Substitutions in a minibinder against glutamate--tRNA ligase

The target is glutamate--tRNA ligase from Candidatus Poseidoniales, possibly a single domain of it.

Target sequence: MSFRHLALLAQTKSNDQLVWDSLGLNSSNPPSSILIDRLEKMRTWIESPHFPEEMRIKIINEAPVEMLQNFSDDEKLVLANLTEMLENCSWDLDTIASCIVDSAKSIEKSPRVAYGVSYICLMGAKKGPRLAPILVELNQREIVNQFRLCLENVN

Starting binder sequence: MKKIDELSEDEVFALLTMGFIADLIIEGEGSKKEIKKIRKSLLKILKEKLGEKKAKKIIDKFIKKVKKNPEKFKKEFESLF

All structures and binding outcomes here are computed predictions, not measurements.

The first mutant combines L16A and T17S in the binder. Against the running best, initially the starting design, it loses heavily on predicted affinity. Binder Leu16, in helix 1, rests against target Phe3, Lys41, Met42 and Trp45, while binder Thr17 only grazes Trp45. The mutant has no reliable modelled pose, and this pair alone cannot show which substitution is responsible.

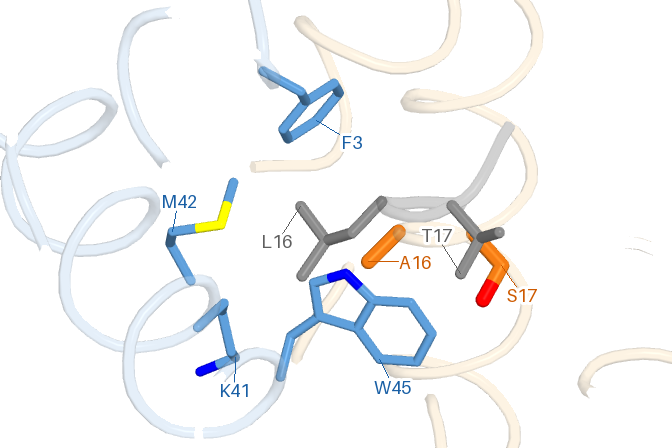
L16A and T17S beside target Phe3, Lys41, Met42 and Trp45, with old side chains in gray, new ones in orange and target residues in blue. The close-ups each come from a single predicted structure, whose polar contacts are dashed; the text goes by what most predictions agree on, which may be fewer bonds.

The next mutant carries L16A alone. Benchmarked against the running best, it ranks far lower for predicted binding. Again no dependable pose emerges, so this substitution is enough to cause the loss. Alanine's methyl group probably cannot fill the largely hydrophobic space that leucine occupies.

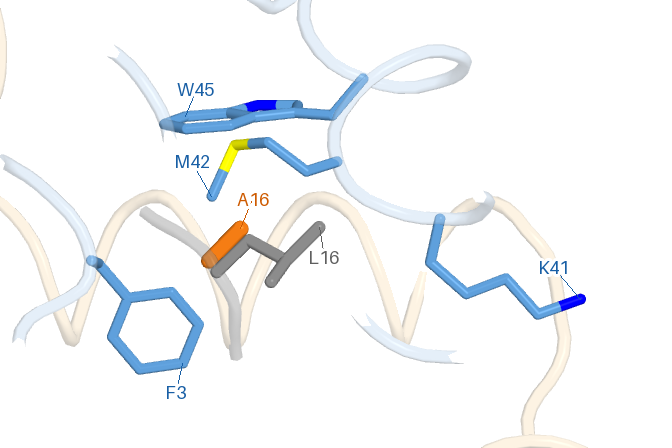
L16A with target Phe3, Lys41, Met42 and Trp45.

The binder bearing K37A, in helix 2, is predicted to perform like the running best. Alanine touches target Glu54 just as lysine does, which suggests that the positive charge adds little here. New contacts elsewhere, including binder Thr17 with target Trp45 and a salt bridge from binder Glu29 to target Arg4, bring no net benefit.

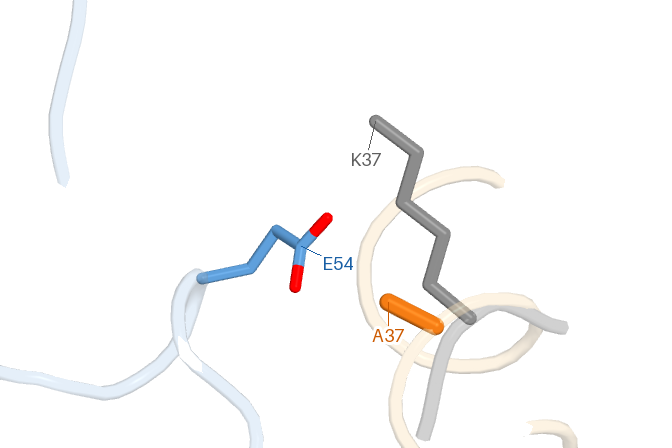
K37A with target Glu54.

Against the running best, the mutant pairing F20W with K37A wins on predicted affinity. In helix 1, binder Trp20 keeps phenylalanine's contacts with target Arg4, Ala7, Trp45 and Met55 and also reaches Phe51. Binder Glu29 and Glu34 form salt bridges with target Arg4, although Asp23 and Glu29 lose packing against it. Since K37A alone is neutral, the gain probably comes from the larger ring covering more hydrophobic surface. Both substitutions are carried forward.

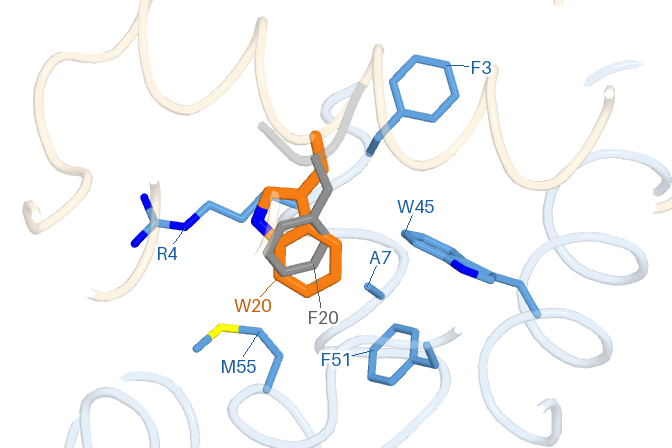
F20W among target Phe3, Arg4, Ala7, Trp45, Phe51 and Met55.

Benchmarked against the new running best, the T17S mutant ranks higher for predicted binding. Binder residue 17 lies against target Trp45 either way, so its own contact does not explain the gain. Removing a methyl group may let the helices settle differently: binder Glu29 gains a backbone hydrogen bond with target Arg130, Glu34 trades its Arg4 salt bridge for contact with Arg130, Ala37 reaches target Met55, and Ile38 eases off target Pro52. T17S joins the running best.

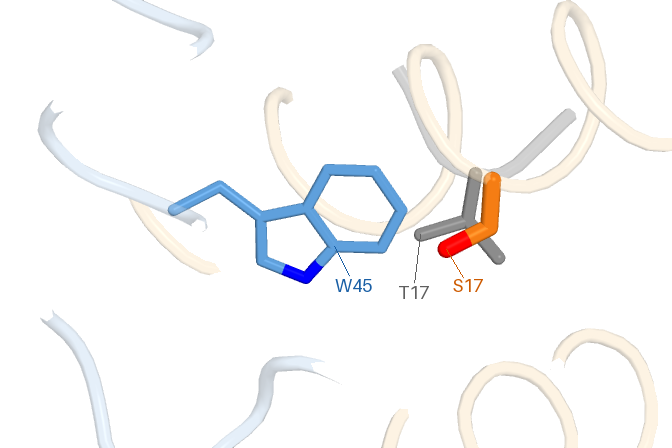
T17S with target Trp45.

The binder bearing I45R, in helix 2, is predicted to underperform the running best. Arginine makes fuller contact with target His50 than isoleucine does, but the new Arg130 and Met55 contacts that came with T17S disappear. Gains elsewhere, including a salt bridge from binder Glu29 to target Arg130, apparently fail to compensate. The long, charged side chain may disturb how helix 2 sits.

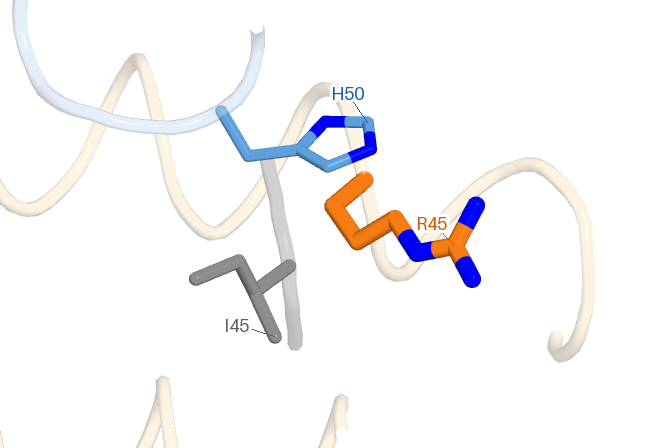
I45R with target His50.

Against the running best, which now has Trp20 and Ser17, the L16A mutant loses heavily on predicted affinity. This time there is a pose to inspect: binder Ala16 retains target Trp45 but no longer reaches Phe3, Lys41 or Met42. The improvements nearby evidently cannot replace leucine's packing.

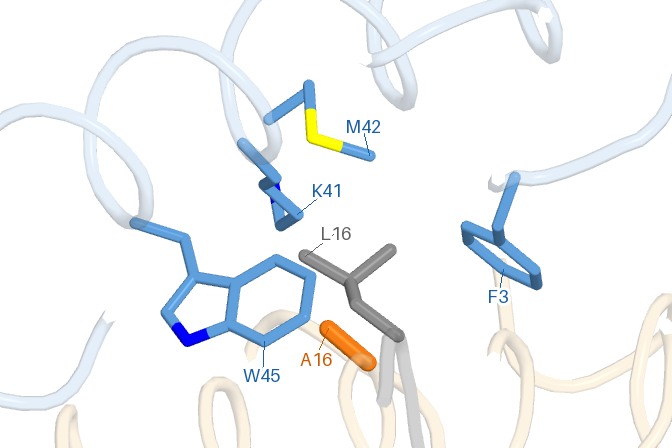
L16A with target Phe3, Lys41, Met42 and Trp45.

Benchmarked against the running best, the R39K mutant ranks about equally for predicted binding. Neither side chain at this helix 2 position makes lasting contact with the target, and the charge is preserved, so the interface has little reason to change. The binder keeps Arg39.

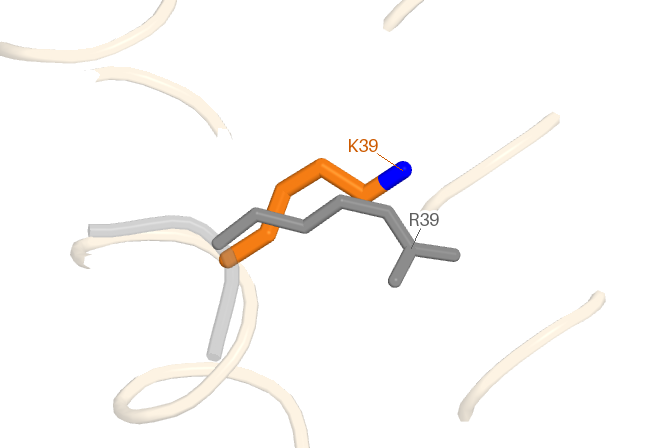
R39K, with no target residue close enough to draw.

The binder bearing V12I and E78D is predicted to perform like the running best. In helix 1, binder Ile12 lies against target Lys41 as valine does. In helix 4, binder Asp78 brushes target Phe3 and Arg38, where glutamate has no stable contact. Elsewhere, binder Glu29 gains a salt bridge to target Arg130 and Asp23 loses its hydrogen bond to the backbone of target Arg4. These conservative substitutions seem tolerated together, but neither is kept.

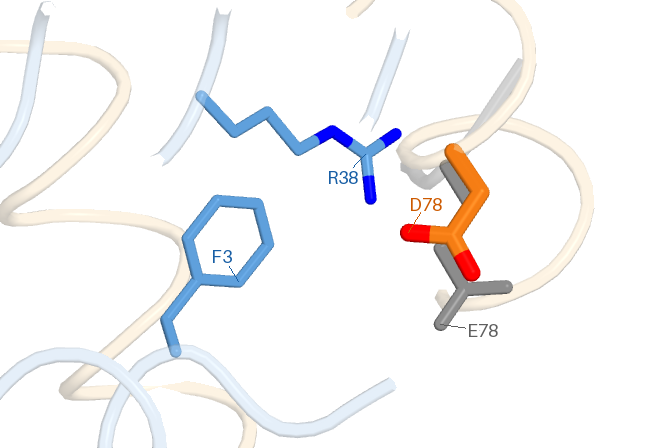
E78D with target Phe3 and Arg38.

Against the running best, the I38L mutant roughly ties on predicted affinity. Binder Ile38, in helix 2, only skims target Pro52 and Met55, whereas leucine meets Trp45. Binder Glu34 switches from target Arg130 back to Arg4, and Glu27 loses a hydrogen bond to target Ser2. The exchanges appear to balance, and Ile38 stays.

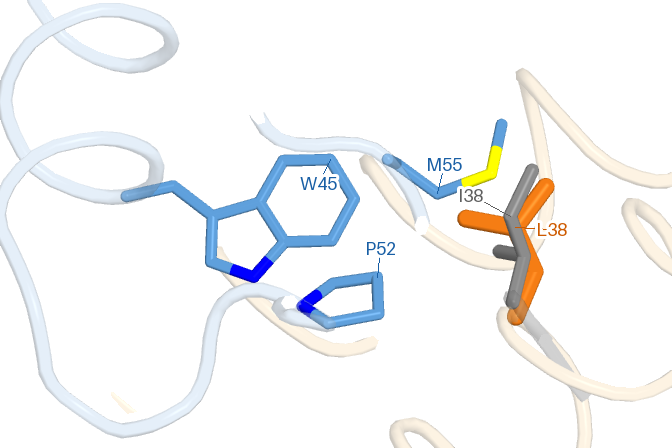
I38L with target Trp45, Pro52 and Met55.

Benchmarked against the running best, the S41G mutant ranks about equally for predicted binding. Binder Ser41, in helix 2, hydrogen-bonds to the backbone of target His50 and touches Pro52, and glycine does neither. The bond may be worth little because water can satisfy the same groups. Serine is retained.

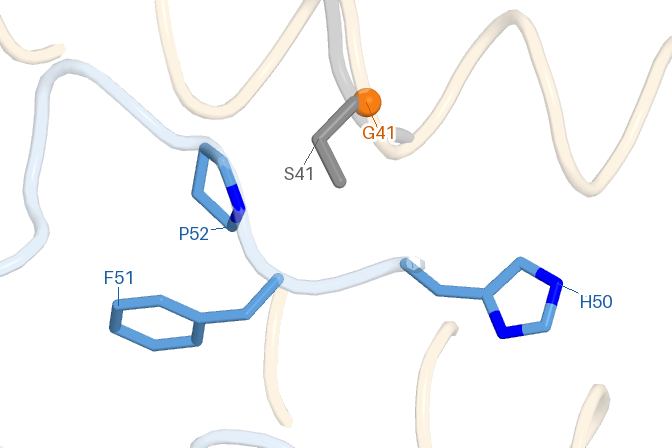
S41G with target His50, Phe51 and Pro52.

The binder bearing L16A and I45R is predicted to underperform the running best by a wide margin. It cannot be placed reliably on the target. Each substitution is unfavorable alone, and arginine at binder position 45 offers no rescue for the missing leucine.

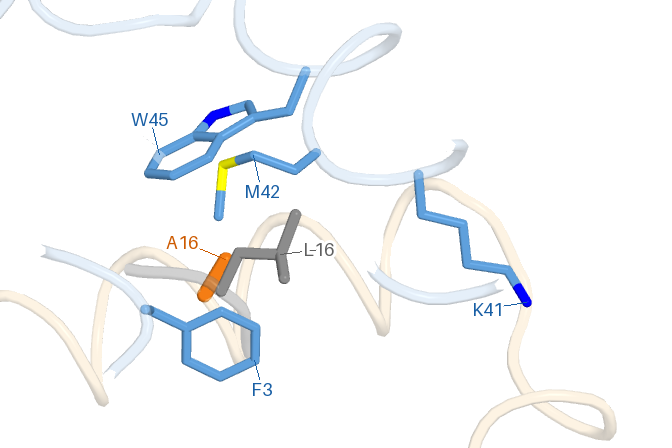
L16A with target Phe3, Lys41, Met42 and Trp45.

Against the running best, the mutant combining D5E and S17P loses heavily on predicted affinity. Binder Asp5, in a loop, sits near the like-charged target Asp37, while glutamate makes no lasting contact. Binder Pro17 still touches target Trp45, but binder Asp23, Glu27 and Glu29 lose hydrogen bonds to target Arg4, Ser2 and Arg130, respectively. Proline lacks a backbone NH and could distort helix 1, making it the likelier cause, though neither substitution is tested alone.

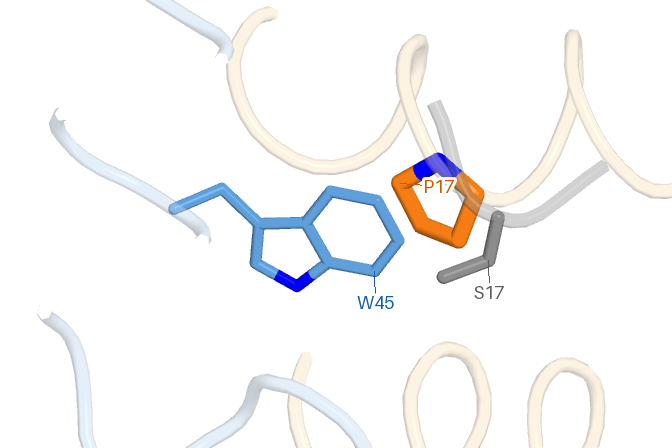
S17P with target Trp45.

Benchmarked against the running best, the D23F mutant ranks far lower for predicted binding. Binder Asp23, in helix 1, touches target Ser2 and Phe3 and accepts hydrogen bonds from the backbone of Phe3 and Arg4. A carboxylate suits the exposed NH groups at the start of a helix. Phenylalanine cannot make these bonds and adds bulk, which probably explains why no convincing pose is found.

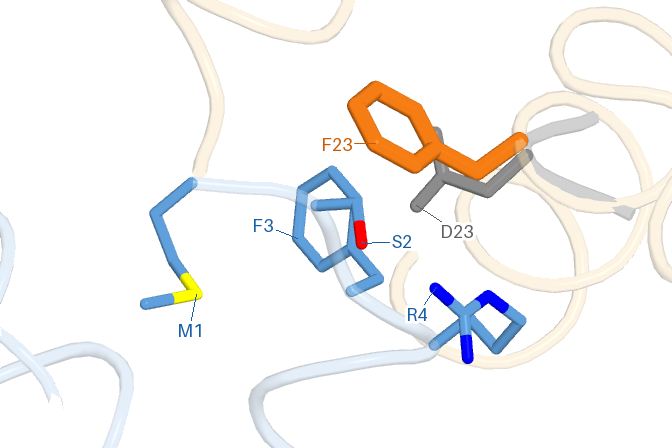
D23F laid onto the earlier design's pose, with target Met1, Ser2, Phe3 and Arg4.

The binder bearing V12L is predicted to fall far short of the running best. Leucine still touches target Lys41, but binder Leu16 loses target Met42 and Asp23 loses its bond to the target Arg4 backbone. That bond also disappears in the neutral mutant containing V12I, so it is unlikely to be the whole cause. Valine and isoleucine both branch at the beta carbon, and leucine's different shape may nudge Leu16 out of place.

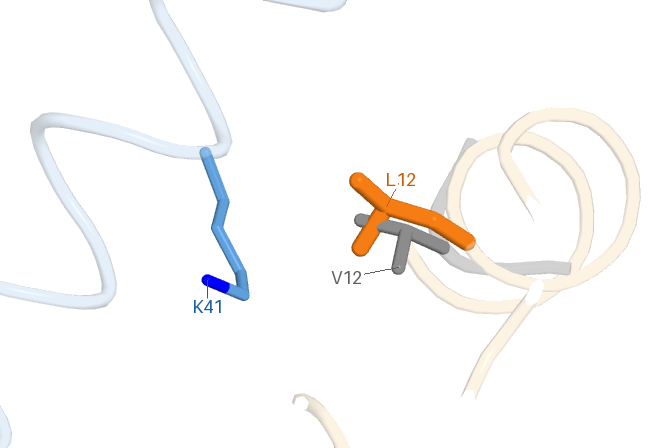
V12L with target Lys41.

Against the running best, the mutant with E34R and A37K loses heavily on predicted affinity. In helix 2, binder Glu34 touches target Met55 and Arg130, and Ala37 touches target Glu54 and Met55; the mutant has no trustworthy pose. Lysine at 37 is tolerated in the starting design, so suspicion falls on Arg34, which puts positive charge near target Arg130 and Arg4. The pair does not isolate that effect.

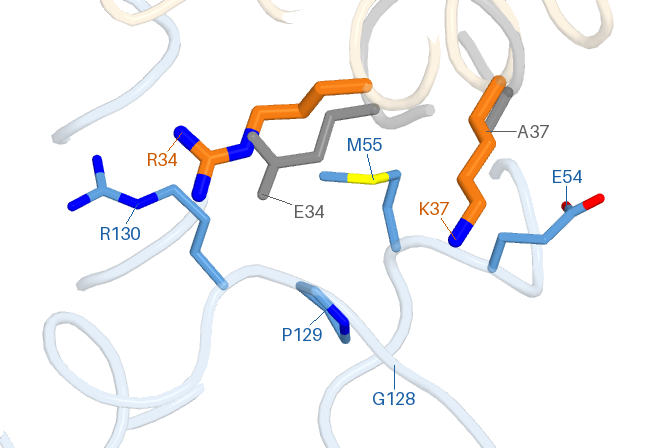
E34R and A37K laid onto the earlier design's pose, with target Glu54, Met55, Gly128, Pro129 and Arg130.

The best design overall carries T17S, F20W and K37A. It has a confidently modelled interface and is predicted to bind far better than the starting design.

Final binder sequence: MKKIDELSEDEVFALLSMGWIADLIIEGEGSKKEIKAIRKSLLKILKEKLGEKKAKKIIDKFIKKVKKNPEKFKKEFESLF

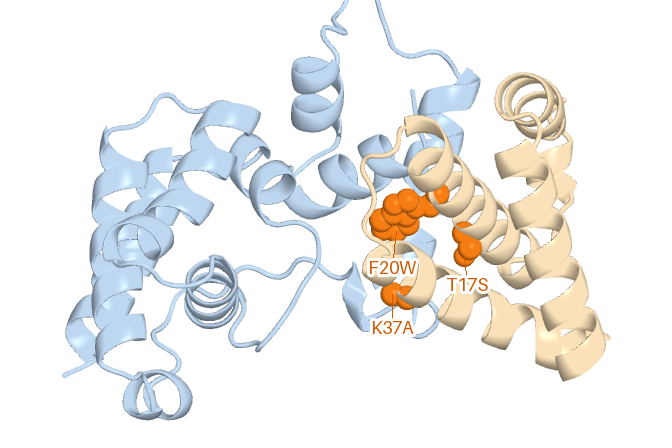
The final complex, with the target in pale blue, the binder in pale orange and the side chains that differ from the start as orange spheres.

The predictions favor a binder whose helix 1 covers the hydrophobic surface around target Phe3, Met42, Trp45, Phe51 and Met55. They favor leucine at binder position 16, a large aromatic such as tryptophan at 20, a small serine at 17 and a beta-branched residue at 12. Binder Phe13 also lies on target Trp45, though it is untested. At the polar edge, they favor aspartate at 23 for the backbone of target Phe3 and Arg4, and the best design places glutamates at 27, 29 and 34 near target Arg4 and Arg130.

Binder positions 37, 38, 39 and 41 tolerate the single substitutions tried. The predictions disfavor alanine at 16, phenylalanine at 23, leucine at 12 and arginine at 45. Proline at 17 and positive charge at 34 are probably also best avoided, although that evidence comes only from paired substitutions.